# Mutational analysis of a minibinder against a ProP effector

The target was a ProP effector from Ectothiorhodospiraceae, possibly a single domain of the protein. Its binding site was a largely helical surface where arginines lay among aromatic and aliphatic side chains. All structures and effects on binding were predicted computationally, and none was measured.

Target sequence: MATSETQKRQRAERTRAFLDQLMEQFPACFTRDREQIRPLAIGIQKSLRDALARNPETEETPGWLVRQALALYTRSPAYLDATIARRNRIHLDGSDAGEVSDEAVRYAQERRDEQKKRRAAKRKQHAKAAKPRKPSAEERKQQKLEALARKFNA

Starting binder, 72 residues: SIDLEDLSAEEIGDLGPLIFQLYRKLVGSRAEELSRDEKIRILEEAAKKLGFTGTRTIFEDIYDEYSDALDQ

This is the structural model for those sequences.
Amino acid sequence: MATSETQKRQRAERTRAFLDQLMEQFPACFTRDREQIRPLAIGIQKSLRDALARNPETEETPGWLVRQALALYTRSPAYLDATIARRNRIHLDGSDAGEVSDEAVRYAQERRDEQKKRRAAKRKQHAKAAKPRKPSAEERKQQKLEALARKFNA
Amino acid sequence: SIDLEDLSAEEIGDLGPLIFQLYRKLVGSRAEELSRDEKIRILEEAAKKLGFTGTRTIFEDIYDEYSDALDQ
């Protein structure tokens, strides 16, 4: 599902800029420093929306942009590694938000392993100079859907 | 079912696009015939089929993230 390629690029640029803004506005919580990064608190999306709504400069921030910035942040290798290392979660104000669950660690490990497998497969494809069949966008989404449904529907 | 508000940001981030993809299959070619409210209710139904519930606000946000509509 897509708008034009121009619209996708513009939204991605807007998302990256907004994440930079979050690093400036909430530096106790958001960081690019691998040594400091911590998993976010459960409920952080609501906390963040509420904080943005209270500030006149950010009160009209669209909810989709908050969602995309958090997705971008939480998909990074540094973030996943912090979860696997069981660093405690962090609230928007920098206070401790408790431990990550065993399920969260397992989920993060699976995501990290998938990243490494895709990277290794890409290196083999480039080394062979062949054009092997890539999984379609639908196949990737279906695989994620099945994994998430299995994890949370039991 | 699982409440989306009880999930981590990383889980919600992965799940949103999957819910939207199922929504698109349920709507099919009827999108022009449906109001925004009807579309968001179908999106909620898609989440329910996957075992998830949530507030109207979270489904509005998912819809606005992936719909073809430009920022308003």

In helix 1 of the starting binder, E10 paired with target R89 and D14 with target R111 and K144. In helix 3, D61, I62, D64 and E65 met a patch around target R11, R49, W64 and R67. Binder I2, L7, E11, L15, L18 and F52 contacted the target's C-terminal segment, between K141 and F152. Each candidate was built on, and compared with, the best design so far, called the template.

## Candidate 1: F20W and E65V

Predicted binding, given F20W and E65V, dropped sharply. Binder E65 had formed a salt bridge with target R67, lain against target W64 and Q68, and made a backbone hydrogen bond to target R11. Binder F20, in helix 1, had no stable target contact. The variant could not be placed reliably. Valine cannot form the salt bridge, but the bulkier tryptophan may also have disturbed the fold.

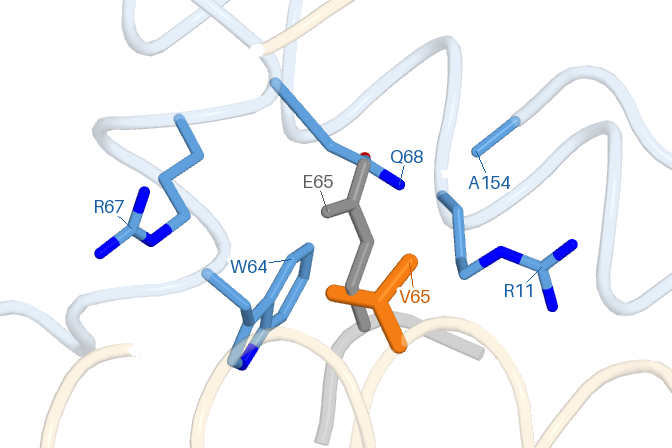
E65V beside target R11, W64, R67 and Q68, with the old side chain gray, the new one orange and target residues blue. Dashes in these pictures mark polar contacts in a single prediction; the discussion ignores those that don't recur across predictions.

## Candidate 2: L18Q and D71Y

As for L18Q and D71Y, the binder ended up with weaker predicted binding. In helix 1, L18 had rested against target K141, K144 and L145, and glutamine kept none of these contacts. Y71, in the binder's tail, gained packing and a hydrogen bond with target S4. The lost nonpolar packing may have outweighed that gain.

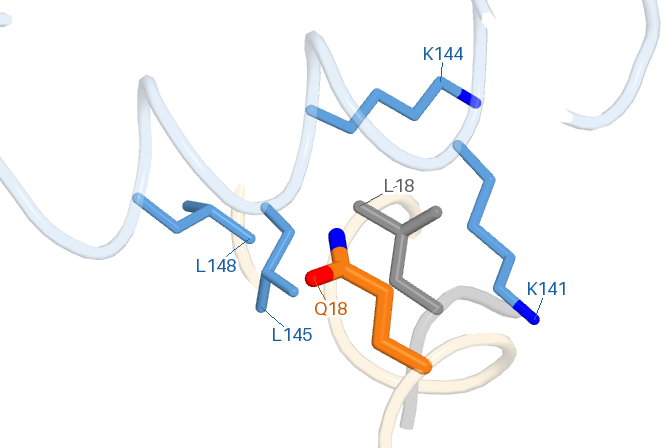
L18Q with target K141, K144, L145 and L148.

## Candidate 3: S8W and E65W

Grafting S8W and E65W onto the template greatly loosened its modelled grip. Binder S8, a loop residue, had only grazed target I42 and R89, whereas E65 had paired with target R67. No dependable binding mode emerged, and either the added bulk or the lost charge could have been responsible.

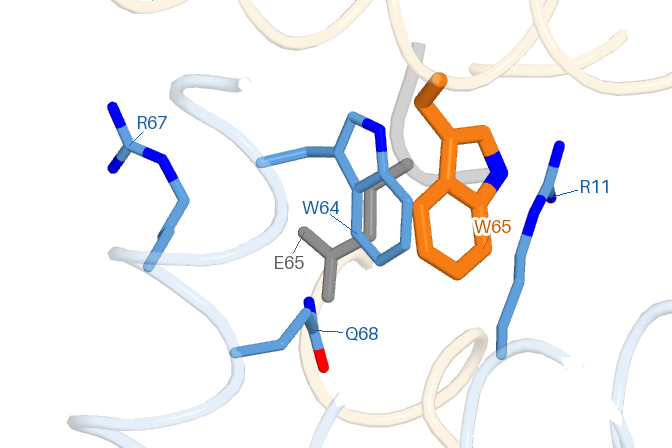
E65W with target R11, W64, R67 and Q68.

## Candidate 4: D6N and R24W

The affinity of the D6N and R24W variant was estimated to be lower than the template's. Binder position 6 brushed target I42 with either side chain, and position 24 in helix 1 stayed off the interface. Elsewhere, binder L18, F52 and D61 gained packing against target Q142, A149 and R67, respectively. The contacts did not explain the decline.

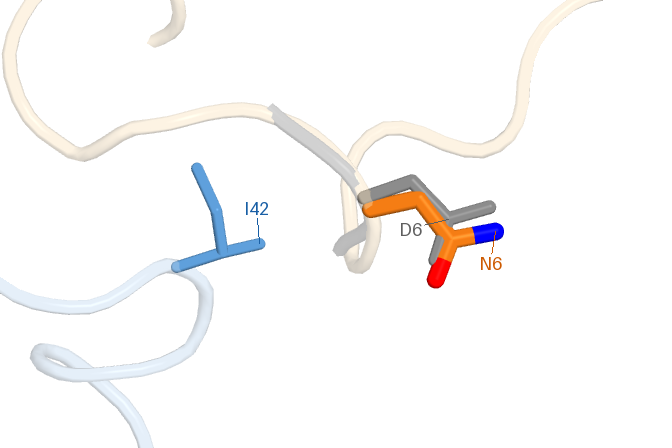
D6N with target I42.

## Candidate 5: S8W

Given S8W alone, the binder was expected to bind far worse. The serine had made only glancing contact with target I42 and R89, yet its replacement left no reliable complex. Serine just ahead of a helix often caps it, so tryptophan may have destabilized helix 1 or crowded the interface. Because S8W was damaging by itself, candidate 3 revealed little about E65W.

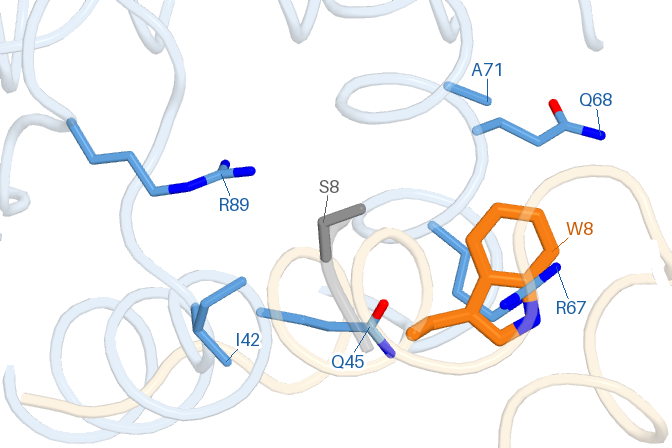
S8W laid onto the earlier design's pose, with target I42, Q45, R67 and R89.

## Candidate 6: E11K and L18F

With E11K and L18F, predicted binding rose. Binder E11 had paired with target K151, whereas K11 paired with target E103 and lay against target Y107 and F152. Binder F18 kept the leucine's contact with target L145 and exchanged target K141 and K144 for A149. Lysine plausibly suited its site by offering a charge to the glutamate and a long aliphatic stem to the tyrosine, although neither mutation was isolated. Both were carried forward.

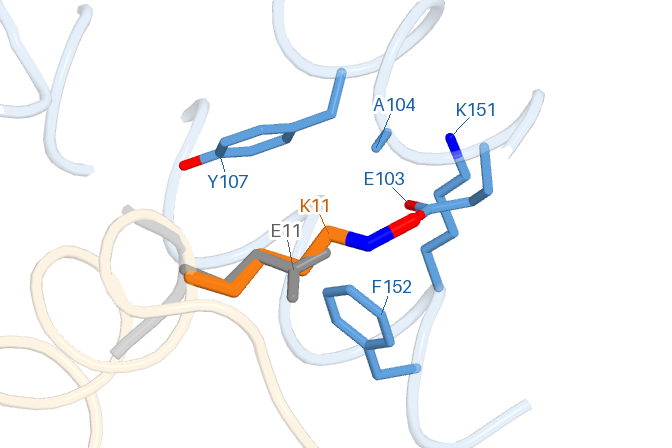
E11K with target E103, Y107, K151 and F152.

## Candidate 7: L70K

As for L70K, the binder came out binding better in the prediction. Neither side chain at this tail position touched the target steadily. Elsewhere, binder A9 gained packing against the target's own L70, and binder I62 lost its contact with target R67. Lysine may have suited an exposed position better than leucine, but the contacts offered no direct explanation. L70K joined the template.

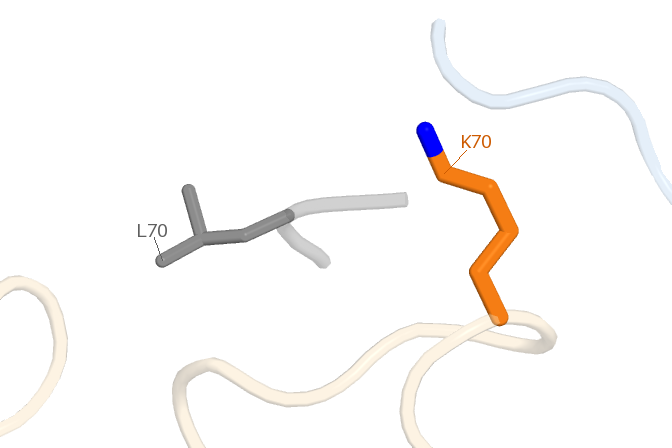
L70K, with the old binder laid onto the new pose and no target residue near enough to draw.

## Candidate 8: E5D and K11M

Adding E5D and K11M to the template weakened its computed hold substantially. Binder M11 still lay against target Y107 but lost the salt bridge to target E103. In the binder's N-terminal loop, E5 had skimmed target I42, G43 and K46, while D5 skimmed only G43. The lost ion pair was the most visible change, but the shorter loop side chain could equally have mattered.

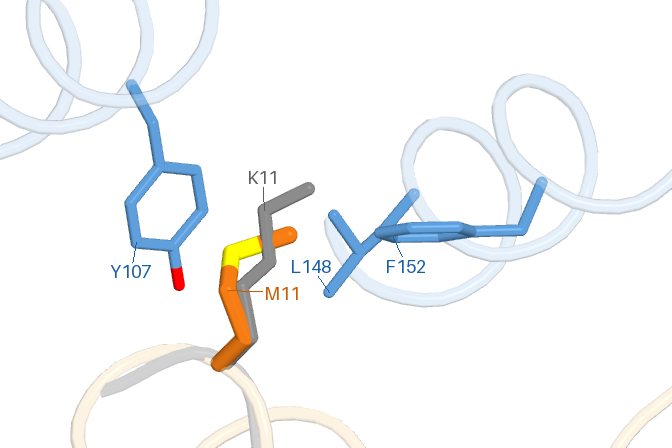
K11M with target Y107, L148 and F152, the old binder laid onto the new pose.

## Candidate 9: E10D and K11Y

The E10D and K11Y variant's estimated affinity was close to that of the template, which was retained. Binder D10 kept the hydrogen bond to target Y79 and the salt bridge with R89, lost packing on target T74, and added a backbone hydrogen bond to target R111. Binder Y11 contacted target Y107 without pairing with E103. The pose shifted, bringing new hydrogen bonds from binder S8 and A9 to target R89 and T74, respectively. The E103 salt bridge thus appeared dispensable, at least when other contacts formed.

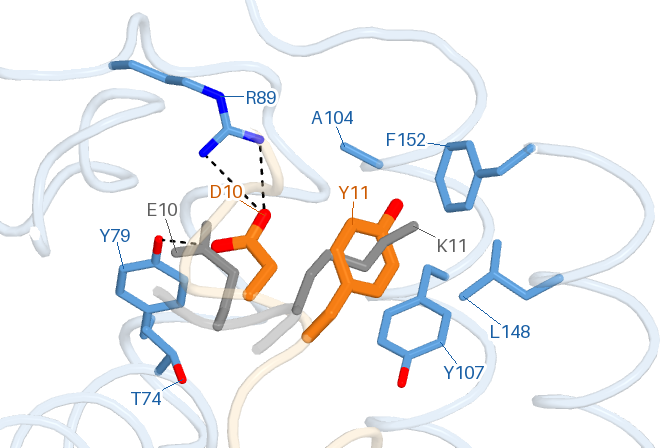
E10D and K11Y with target T74, Y79, R89 and Y107, the old binder laid onto the new pose.

## Candidate 10: K11M and E65D

When given K11M and E65D, the binder was predicted to bind much more weakly. Binder K11 and E65 had paired with target E103 and R67, respectively, and the variant found no well-defined position. Aspartate keeps the charge of glutamate but may have lacked the reach. K11M had already appeared in a poorly ranked candidate, however, so the cause remained unresolved.

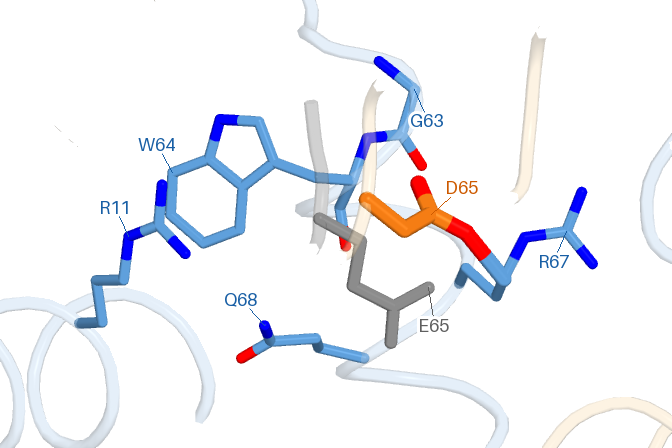
E65D with target R11, W64, R67 and Q68.

## Candidate 11: D61L

Computed binding fell steeply with D61L. Binder D61, in helix 3, had formed a salt bridge with target R49 and sat against target G63. With leucine, the complex could not be modelled with confidence. This single mutation suggested that the site favored a compact, negatively charged side chain.

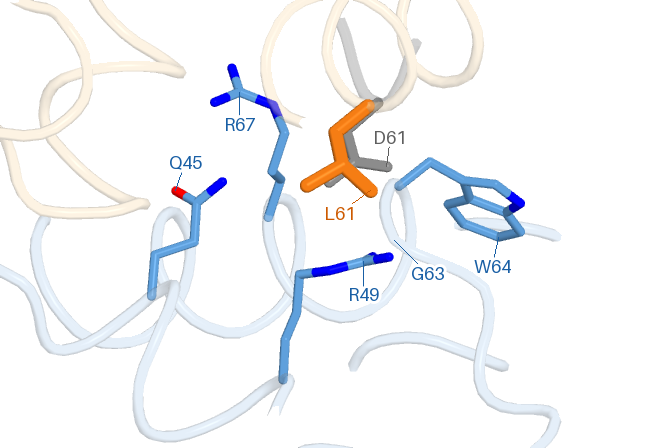
D61L laid onto the earlier design's pose, with target R49, G63, W64 and R67.

## Candidate 12: G13I and A69E

As for G13I and A69E, the binder ended up with stronger predicted binding. In helix 1, G13 had scarcely reached target R67. In a shifted pose, I13 nestled against target L70 and A71 and made a backbone hydrogen bond to R67, while binder A9 left target L70. Binder E69, in the tail, gained only a marginal contact with target R11. Isoleucine covering a nonpolar patch was a plausible explanation, though the two effects were not separated. Both mutations entered the template.

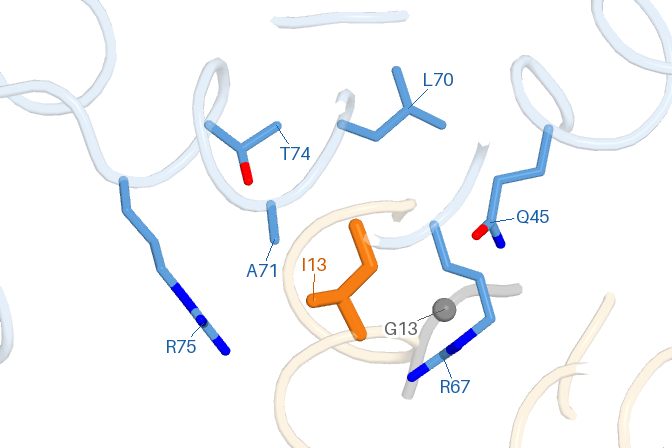
G13I with target R67, L70, A71 and T74.

## Candidate 13: I62A

Introducing I62A into the template severely loosened its predicted grip. In this template, binder I62 again lay against target R67, and truncation to alanine left no credible docked arrangement. The isoleucine may have supported the arginine's aliphatic stem, the packing of helix 3 within the binder, or both.

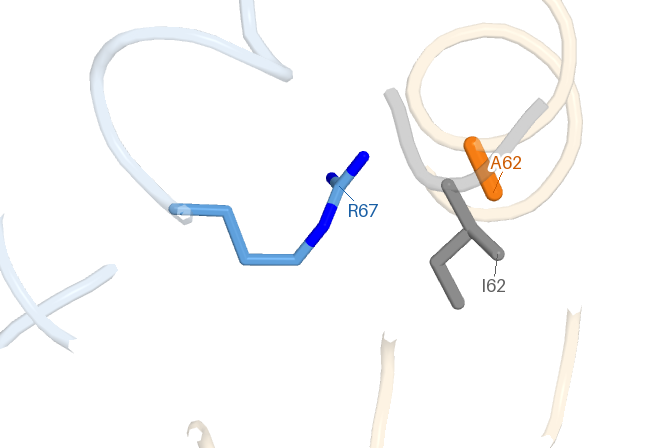
I62A with target R67.

## Candidate 14: F52L and Q72N

The F52L and Q72N variant's affinity was estimated to be far below the template's. Neither of these binder loop positions held a steady target contact before or after. However, backbone hydrogen bonds were lost from binder I13 to target R67 and from binder E65 to target R11. The effect seemed indirect, perhaps arising from altered packing inside the binder.

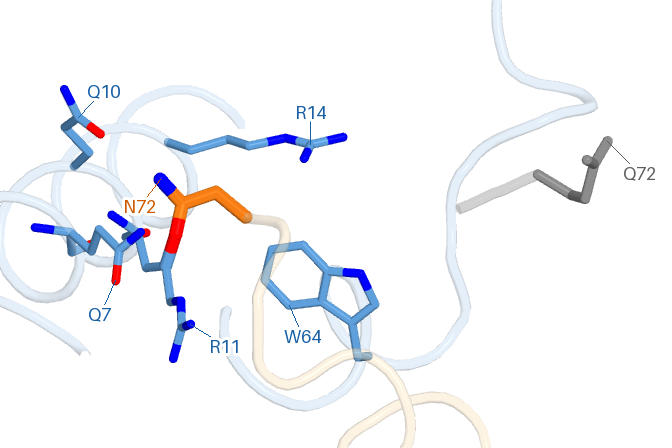
Q72N with target Q7, R11, R14 and W64, the old binder laid onto the new pose.

## Candidate 15: E5N

Given E5N, the binder was expected to bind far less well. Binder E5 had only brushed target I42, so the contacts did not explain why the variant lacked a reliable placement. Charge may have mattered near this basic surface, but E5D had preserved it and also accompanied a large loss, leaving a possible role for side-chain length.

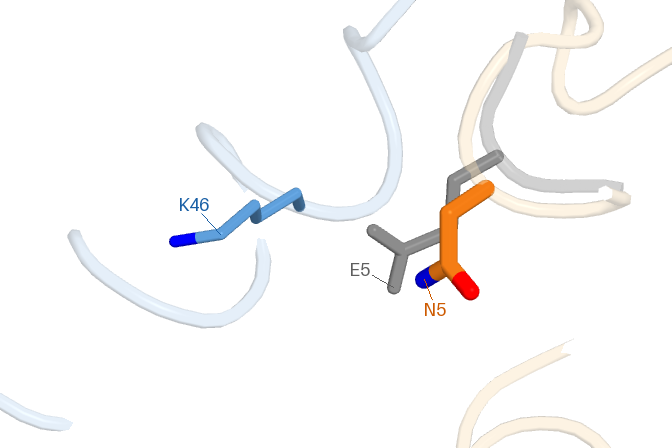
E5N laid onto the earlier design's pose, with target K46.

## Candidate 16: I2L and L7H

Modelled binding, given I2L and L7H, dropped markedly. In the template's N-terminal loop, I2 had no persistent target contact and L7 lightly touched target I42 and G43. The variant's position on the target was uncertain. Such sparse contacts did not account for the loss, which may have reflected a change in the loop's shape.

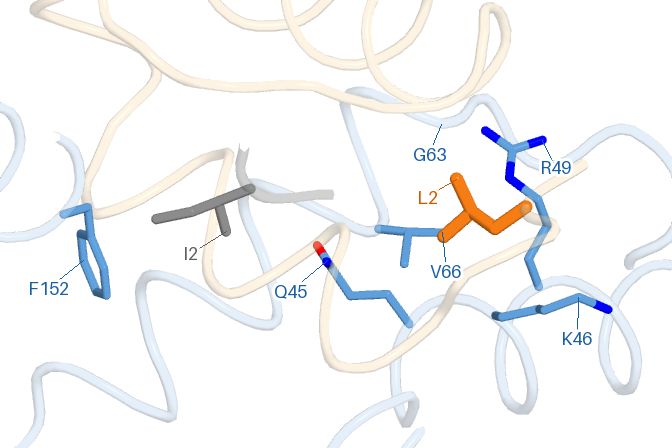
I2L laid onto the earlier design's pose, with target Q45, K46, R49 and F152.

## Candidate 17: F52N and Y66F

As for F52N and Y66F, the binder fared far worse in predicted binding. Binder F52 had been off the interface, and Y66 in helix 3 had just grazed target R67. No convincing complex was obtained. Both substitutions of F52 accompanied large losses, consistent with a structural role, although neither was tested alone.

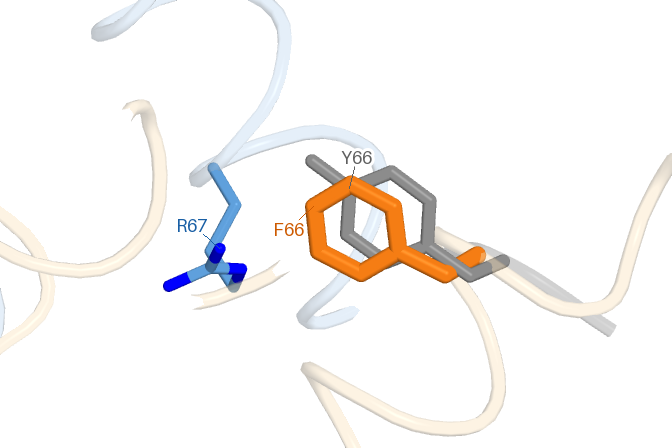
Y66F laid onto the earlier design's pose, with target R67.

## Candidate 18: T57L and D61E

Grafting T57L and D61E onto the template greatly weakened its computed hold. Both helix 3 residues had engaged target R49, T57 by packing and D61 by a salt bridge, and the variant had no trustworthy pose. Keeping the charge was not sufficient here. The longer glutamate may have fitted poorly beside target G63, or leucine may have crowded the arginine.

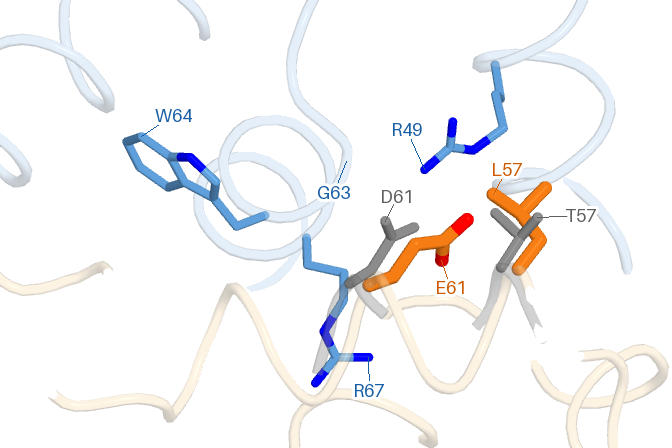
T57L and D61E laid onto the earlier design's pose, with target R49, G63, W64 and R67.

## Candidate 19: D61N and D64G

The D61N and D64G variant's estimated affinity was much lower than the template's. Binder D61 had paired with target R49, while D64 had rested on target W64 and made a backbone hydrogen bond to target R11. The variant could not be positioned with confidence. Asparagine removed the charge, and glycine removed a packing side chain and may have loosened helix 3, so either could have contributed.

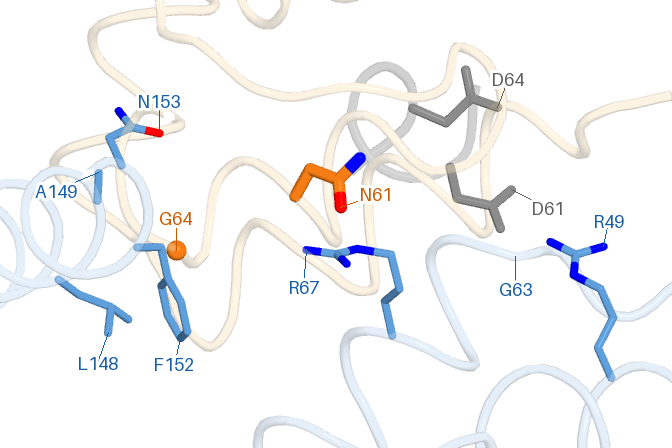
D61N and D64G laid onto the earlier design's pose, with target R49, G63 and R67.

## Final design

The best design was candidate 12, which carried E11K, G13I, L18F, A69E and L70K. It was predicted to bind far better than the starting binder. Its interface was modelled with confidence and no longer included steady contacts with the target's C-terminal segment.

Final sequence: SIDLEDLSAEKIIDLGPFIFQLYRKLVGSRAEELSRDEKIRILEEAAKKLGFTGTRTIFEDIYDEYSDEKDQ

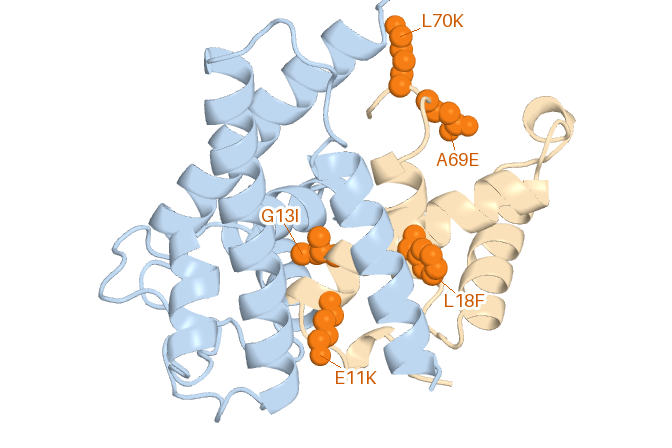
The final complex, with the target pale blue, the binder pale orange and side chains that differ from the start as orange spheres.

## What the target wants from a binder

The predictions favored two helices that presented acidic side chains to the target's arginines, with nonpolar packing alongside. In binder helix 1, this meant an acid at position 10 for target Y79 and R89, and aspartate at 14 for target R75, Y107 and R111, although D14 was never varied. Isoleucine at 13 covered target L70 and A71. Lysine at 11 engaged target E103 and Y107, and tyrosine was tolerated there together with E10D.

In binder helix 3, the predictions favored a short acid at 61 for target R49 and a bulky aliphatic residue at 62 beside target R67, each supported by a single mutation. Contacts and paired mutations also pointed to threonine at 57 against target R49, aspartate at 64 against target W64, and glutamate at 65 for target R67. A polar tail accompanied the predicted gains, with binder D71 pairing with target R11.

The predictions disfavored neutralizing or resizing the helix 3 acids, truncating I62, and placing tryptophan at binder position 8. They also favored leaving binder E5 and, less certainly, I2, L7 and F52 intact, since having little contact with the target did not make a residue safe to replace.